Biochemist: The target is ubiquitin from Halobacillus salinus: MYIQVTVDLKHYNQDEIDLRLSDHTTISRLIDLAFQVQEVANKPRDGGWVKIANKRIVCNGSDTLESGGVTSGDRIEIL
The starting nanobody, numbered sequentially along its chain: QVQLQESGGGLVQAGGSLRLSCAASGNTLSSYNMGWYRQAPGKEREFVAAISIGGSPPYADSVKGRFTISRDNAKNTVYLQMNSLKPEDTAVYYCASGNGKYWGQGTQVTVSS

A model of the two together, with the target as the first chain:
Amino acid sequence: MYIQVTVDLKHYNQDEIDLRLSDHTTISRLIDLAFQVQEVANKPRDGGWVKIANKRIVCNGSDTLESGGVTSGDRIEIL
Amino acid sequence: QVQLQESGGGLVQAGGSLRLSCAASGNTLSSYNMGWYRQAPGKEREFVAAISIGGSPPYADSVKGRFTISRDNAKNTVYLQMNSLKPEDTAVYYCASGNGKYWGQGTQVTVSS
């Protein structure tokens, strides 16, 4: 199932982006894609974690979007 | 099913230290990312720290350098070492699975001046 999310890159001083991804995509791959699109040269801080801002839960890059409980319309803050 | 129980809270003077424990039962913690969250009176719950099998643990900016999360897989327990405590650290501290499915009942931490 494809879902649409907003990825918040404020900790990397870049504008947010919208992505449409399979919910089988890992959070690690979501981070990599967002960094590629917004030309962030750094590796993710702290081993690739995100905060699902509207749910106030933090998830690790090894989870899929689905297993992390991410659904369409969620806002994902890359930590 | 995972059941989580926090312990180690209490009253401590500013500058002091506490160690919180989160014991899990019903399933192994290695199946979940684990985290600490806190809620002060009149405020929304906020993220404190998280831990997985791999990678470096993330911390909230307000606690970096003072708090350390760790895991003992043999005891199926996650810890939060809190040093250099400040009155603004006063809150109920909750442990949770990484995806927020399972929550403990919380332990009160009170930091006095």
């Amino acid at each position: 199932m494809y879902i649409q999310v907003t990825v918040d890159l404020k900790h990397y001083n870049q504008d947010e982006i919208d992505l449409r991804l399979s919910d089988h995509t890992t959070i690690s791959r979501l981070i990599d894609l967002a960094f590629q699109v917004q030309e962030v040269a750094n590796k993710p801080r702290d081993g690739g974690w995100v905060k699902i801002a509207n749910k106030r839960i933090v998830c690790n890059g090894s989870d899929t979007l689905e297993s992390g409980g991410v659904t369409s319309g969620d806002r994902i803050e890359i930590l | 099913q995972v059941q989580l129980q926090e312990s180690g809270g209490g009253l401590v003077q500013a500058g002091g230290s506490l160690r919180l424990s989160c014991a899990a039962s019903g399933n192994t913690l290695s199946s979940y990312n684990m985290g600490w969250y806190r809620q002060a009176p009149g405020k929304e719950r906020e993220f404190v720290a998280a831990i997985s099998i791999g990678g470096s643990p993330p911390y909230a900016d307000s606690v970096k350098g003072r708090f350390t999360i760790s895991r003992d897989n043999a005891k199926n327990t996650v810890y939060l070492q809190m040093n250099s405590l400040k009155p603004e650290d006063t809150a109920v501290y909750y442990c949770a699975s990484g995806n927020g499915k399972y929550w403990g009942q919380g332990t009160q931490v009170t930091v006095s001046s």

Structural biologist: Every structure and binding effect discussed here is a computed prediction, not a measurement.

Biochemist: What does N99→E do in the binder's CDR3?

Structural biologist: Predicted binding is sharply reduced. N99 only grazes target I57, S67 and G68, whereas glutamate lies against C59 and D63, where acid probably repels acid. Hydrogen bonds from binder N33 to target D63 and binder S56 to target W49 also disappear.

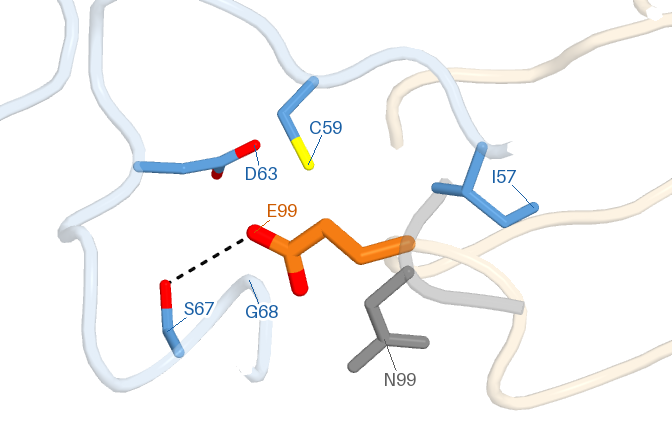
N99→E near target C59 and D63, with the old side chain gray, the new one orange and target residues blue. Each close-up shows one of several predicted models, with close polar atoms joined by dashes; the text counts only contacts that most of the models share.

Biochemist: And S56→P, in CDR2?

Structural biologist: Predicted binding is essentially unchanged. Proline gives up the backbone hydrogen bond to target W49 but rests against target D46, perhaps an even trade. The starting design remains the reference.

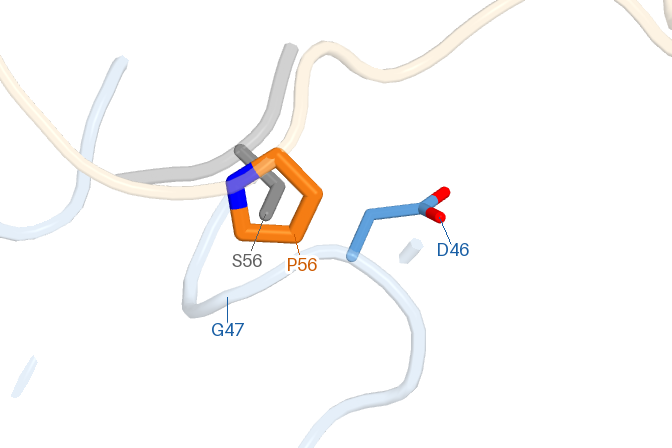
S56→P beside target D46 and G47.

Biochemist: What about N33→G in CDR1?

Structural biologist: That reduces predicted binding. Asparagine lies against target W49 and hydrogen-bonds to D63; glycine, lacking a side chain, does neither, which likely explains the loss.

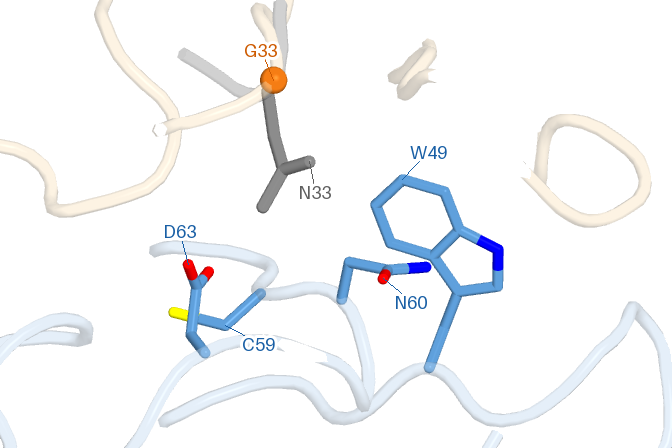
N33→G with target W49, N60 and D63.

Biochemist: Suppose a mutant combines S52→P and G54→L in CDR2 with G100→Q in CDR3.

Structural biologist: Predicted binding is greatly reduced, and no reliable complex emerges. Originally S52 touches target W49, G100 brushes I57 and G54 has no stable contact. Proline might distort the loop, but the changes can't be separated.

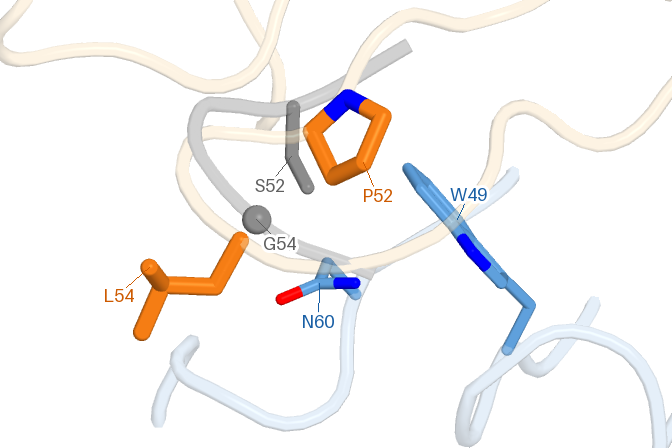
S52→P and G54→L near target W49 and N60.

Biochemist: Back at binder position 33, how does N33→D fare?

Structural biologist: Predicted binding is reduced. Aspartate has asparagine's shape and touches target W49 and N60, but replaces the hydrogen bond to D63 with a like charge. As with E99, an acid seems unwelcome there.

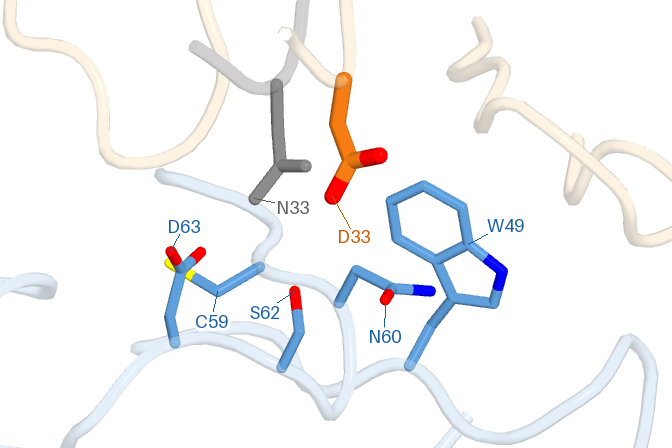
N33→D with target W49, N60 and D63.

Biochemist: How about A50→T, S52→Y and P58→R together in CDR2?

Structural biologist: Predicted binding is heavily reduced, with no trustworthy placement of the binder. All three original residues sit against target W49, so larger ones may crowd its ring, though I can't single one out.

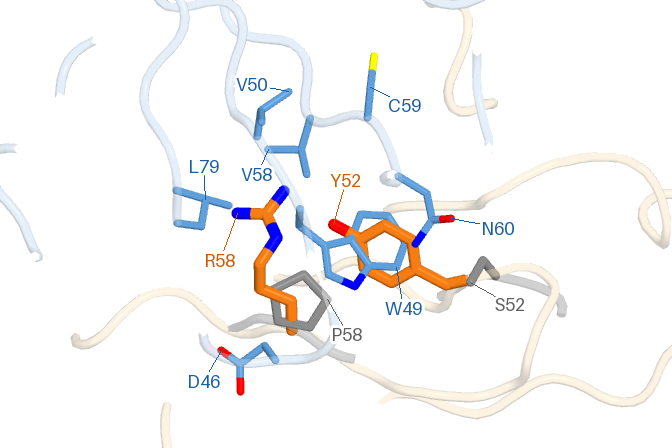
P58→R and S52→Y overlaid on the earlier pose, near target D46 and W49.

Biochemist: And P58→E alone?

Structural biologist: Predicted binding is improved, making this the reference. Proline touches target D46 and W49; glutamate keeps only W49. Binder K64 no longer sits near the like-charged target R45, which may help, but binder N33 and S56 lose contacts with W49, so the explanation is incomplete.

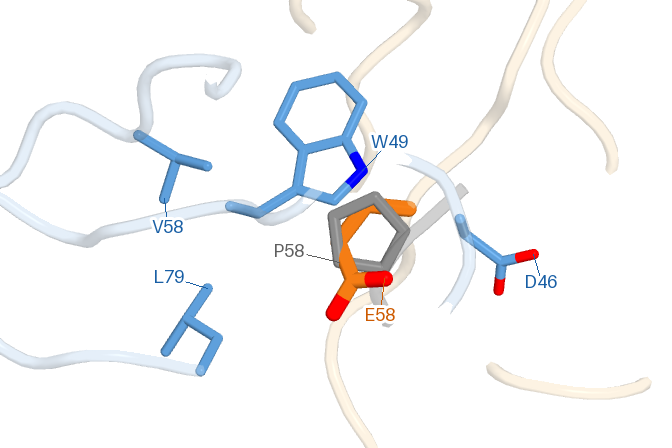
P58→E with target D46, W49 and L79.

Biochemist: What happens with E58→Y, plus G98→R and G100→A in CDR3?

Structural biologist: This mutant has reduced predicted binding. Tyrosine reaches target D46 and L79 as well as W49, and alanine settles against I57. Arginine, though, loses glycine's faint contacts with target I57, V58 and C59. Extra packing is evidently no guarantee, and the responsible change is unclear.

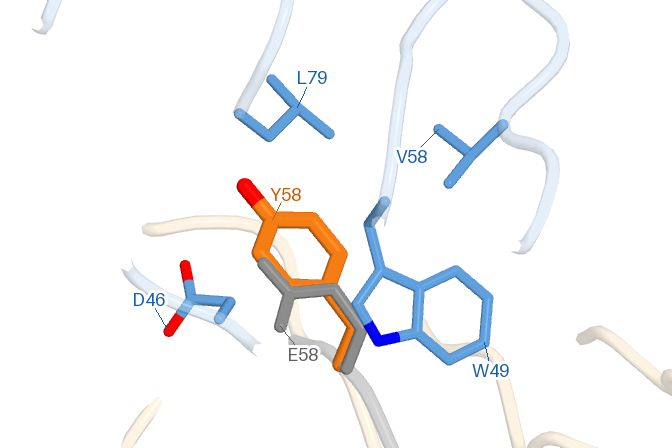
E58→Y with target D46, W49 and L79.

Biochemist: Take I51→L, S52→N and G98→N.

Structural biologist: Predicted binding is severely reduced. In the reference, I51 skims target W49, S52 leans on it, and G98 lies lightly along the target's I57–C59 strand. The mutant has no dependable pose, so its contacts can't explain why.

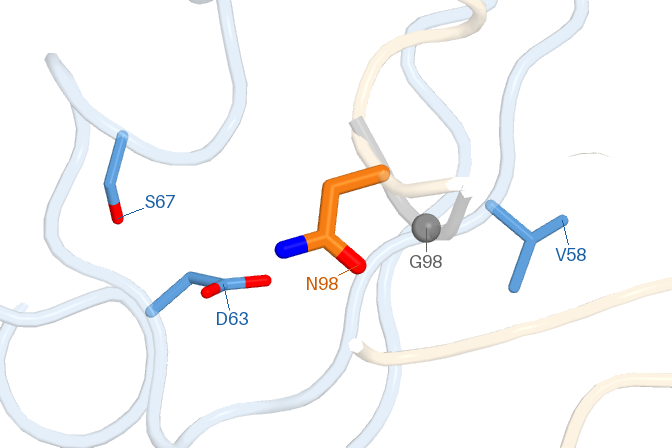
G98→N overlaid on the earlier pose, near target V58, D63 and S67.

Biochemist: What does N33→Y give?

Structural biologist: Sharply reduced predicted binding, without a credible complex. Here asparagine touches target N60 and hydrogen-bonds to D63. The bulkier ring may not be accommodated in this particular background.

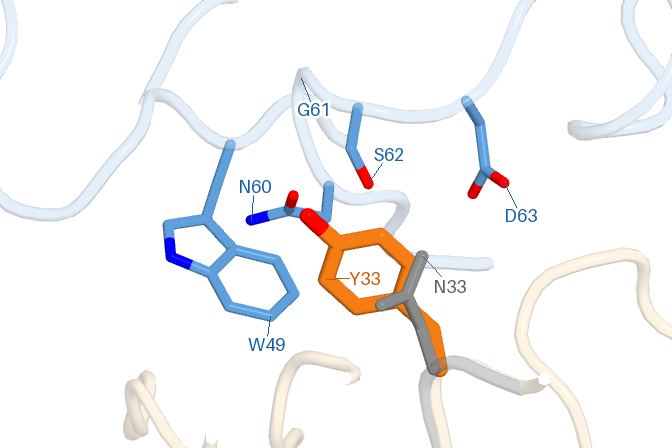
N33→Y overlaid on the earlier pose, near target W49, N60 and D63.

Biochemist: And S52→E by itself?

Structural biologist: Predicted binding is again greatly reduced, and the pose is uncertain. Serine fits against target W49, while glutamate is longer and brings negative charge toward target D46. Every mutant replacing S52 has fared badly, suggesting a small side chain suits this spot.

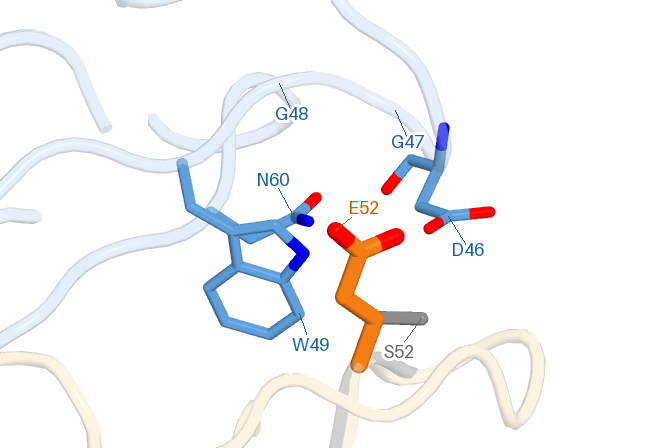
S52→E overlaid on the earlier pose, near target D46 and W49.

Biochemist: Does L29→I in CDR1 matter?

Structural biologist: It leaves predicted binding about unchanged. Neither of these similar hydrophobic residues makes lasting contact with the target, and the reference keeps leucine.

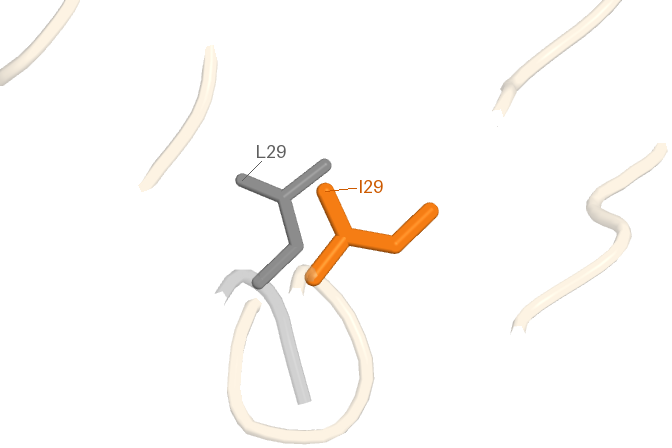
L29→I, with no target residue close enough to show.

Biochemist: What about G98→F?

Structural biologist: Predicted binding is reduced. Glycine just touches target I57, V58 and C59, while phenylalanine finds no stable partner. Glycine's small size or backbone freedom may let CDR3 lie near that strand.

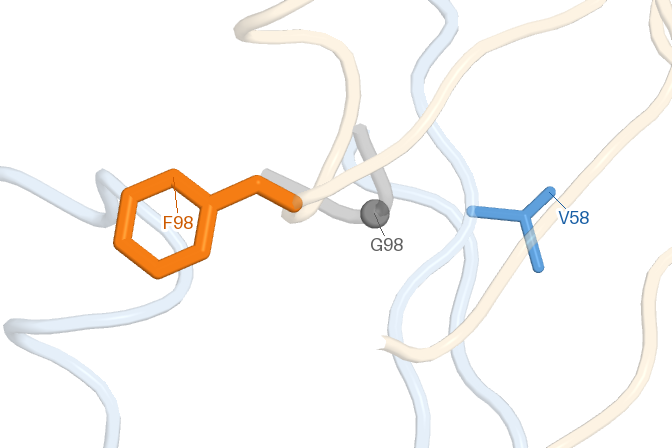
G98→F near target V58.

Biochemist: Consider S31→D in CDR1, with G54→R and E58→V in CDR2.

Structural biologist: Together they improve predicted binding and become the reference. Binder positions 31 and 54 make no consistent contact before or after. Valine extends glutamate's W49 contact to target D46 and L79, plausibly suiting the hydrophobic ring and leucine. Binder D61 and K64 gain salt bridges to target R45 and D46 respectively, although K64 also nears that arginine again. No single change can take the credit.

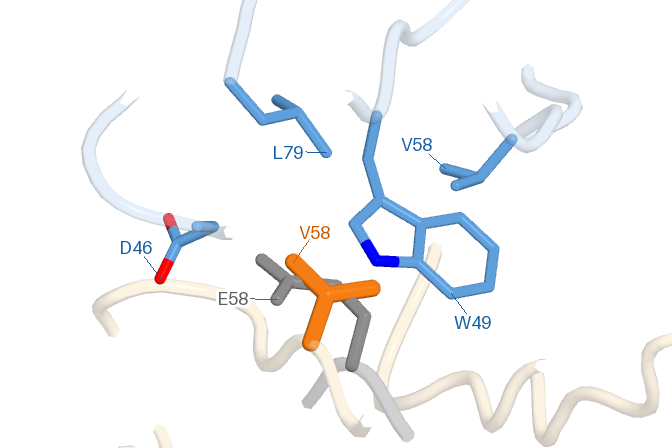
E58→V with target D46, W49 and L79.

Biochemist: How do N33→V, G98→A and G100→S do?

Structural biologist: Predicted binding is drastically reduced, with no convincing pose. The original contacts are all light: binder N33 with target N60 and D63, G98 with target V58, and G100 with target I57. Losing a polar group or CDR3 flexibility could be responsible.

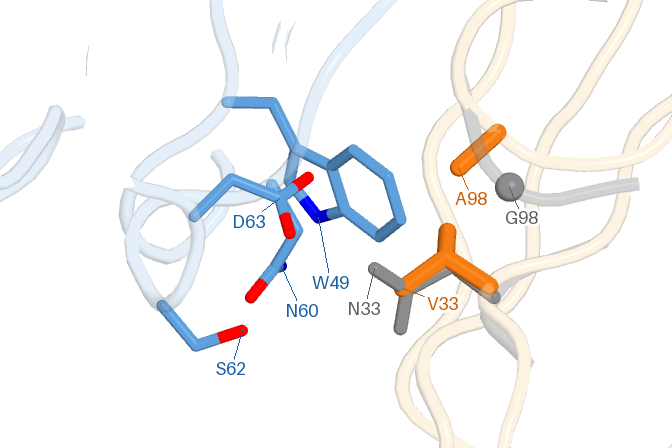
N33→V and G98→A overlaid on the earlier pose, near target W49, N60 and D63.

Biochemist: And I51→S?

Structural biologist: Reduced predicted binding. Both residues merely brush target W49, and the mutant even regains hydrogen bonds from binder N33 to D63 and S56 to W49. The contacts don't account for it; perhaps isoleucine supports CDR2 from within.

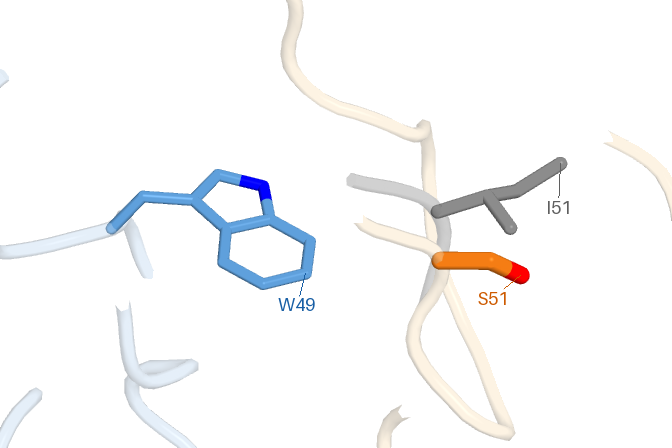
I51→S beside target W49.

Biochemist: What does N33→Y do on the current reference?

Structural biologist: This time predicted binding is improved, and the mutant becomes the reference. Asparagine hardly reaches target N60 and D63. Tyrosine lies against W49, C59, N60 and D63, hydrogen-bonding to D63 and the N60 backbone. Binder S52 gains a hydrogen bond and R54 a salt bridge to target D46, while binder D61 loses its salt bridge. The earlier N33→Y mutant lacked only S31→D, G54→R and E58→V, so tyrosine's benefit apparently depends on one or more of them.

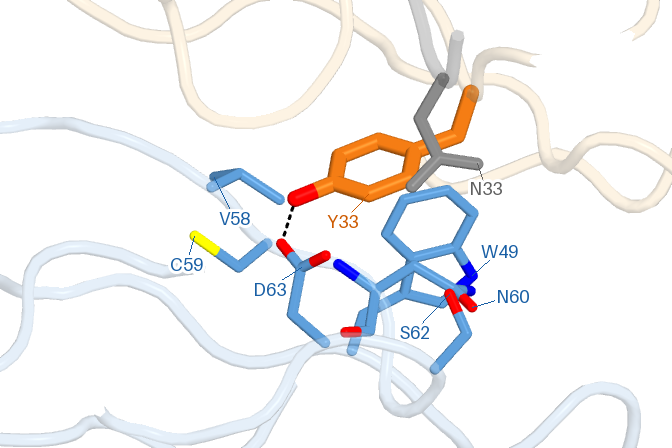
N33→Y with target W49, C59, N60 and D63.

Biochemist: What about I53→T in CDR2?

Structural biologist: Predicted binding is effectively unchanged. Neither side chain engages the target steadily, so polarity seems to matter little here. Isoleucine stays.

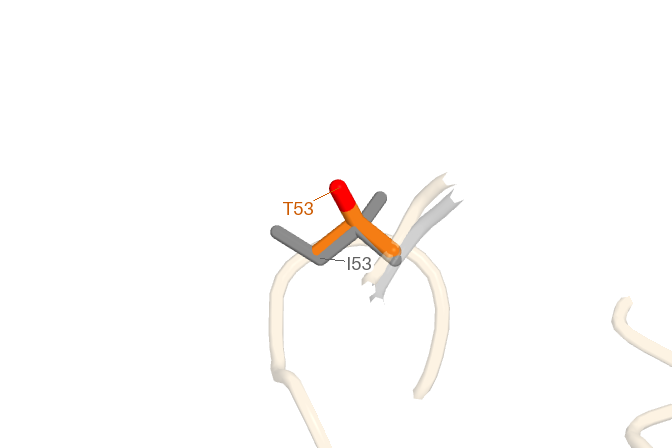
I53→T, with no target residue within drawing range.

Biochemist: And Y33→F, I51→P and S56→R together?

Structural biologist: Predicted binding is strongly reduced, and the binder adopts a different pose. Phenylalanine lacks tyrosine's hydroxyl, loses the bonds to target N60 and D63, and instead meets P44, G47, G48 and W49. Arginine loses serine's hydrogen bond to target D46, while proline only grazes W49 and L79. The missing polar anchors may matter, but no change is isolated.

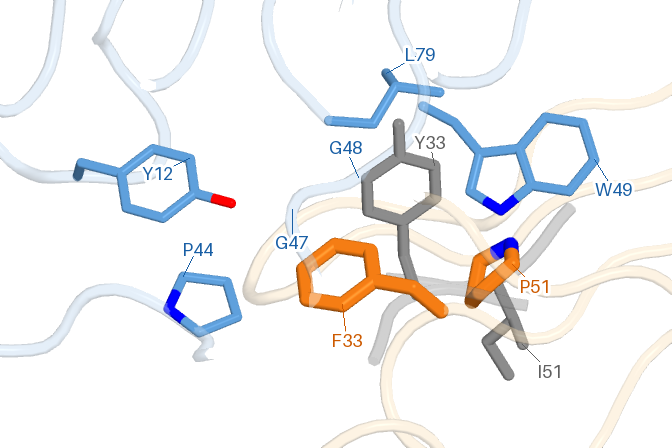
Y33→F and I51→P, with the old binder overlaid on the new pose, near target P44, W49 and L79.

Biochemist: Which design is best overall?

Structural biologist: The one carrying S31→D, N33→Y, G54→R and P58→V, reached by way of E58. Its predicted binding is greatly improved over the start, with a confidently modelled interface.
Its sequence is: QVQLQESGGGLVQAGGSLRLSCAASGNTLSDYYMGWYRQAPGKEREFVAAISIRGSPVYADSVKGRFTISRDNAKNTVYLQMNSLKPEDTAVYYCASGNGKYWGQGTQVTVSS

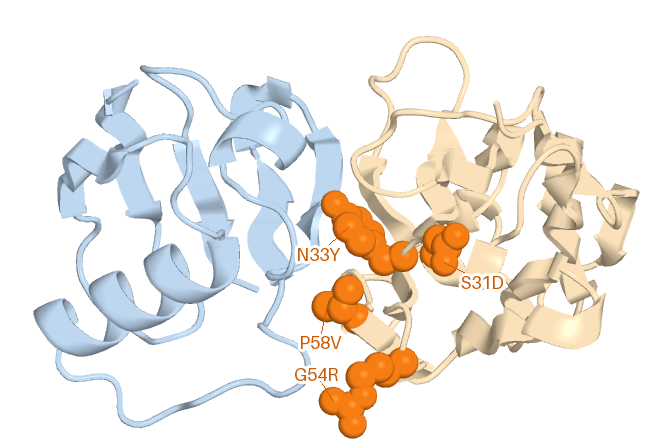
The final complex, target pale blue and binder pale orange, with side chains that differ from the start as orange spheres.

Biochemist: So what does this target want from a binder?

Structural biologist: The predictions favor surrounding target W49 with compact binder residues, A50, S52 and V58, plus Y33, whose ring packs while it hydrogen-bonds to target N60 and D63. That tyrosine helps only in the background with D31, R54 and V58. Target D46 takes hydrogen bonds from binder S52 and S56 and a salt bridge from R54.

The framework contacts persist from the start, though no mutant tests them. Binder Y37 and W103 cover target I57, binder F47 meets target V58, binder E44 pairs with target R56, and binder Y37 and R45 hydrogen-bond to the target backbone. In CDR3, N99 bonds to the backbone of target S67.

The predictions also favor keeping binder I51 and G98, while positions 29 and 53 tolerate the changes tried. They disfavor acids at binder positions 33 and 99 near target D63, glycine at 33, and larger or acidic side chains at 52.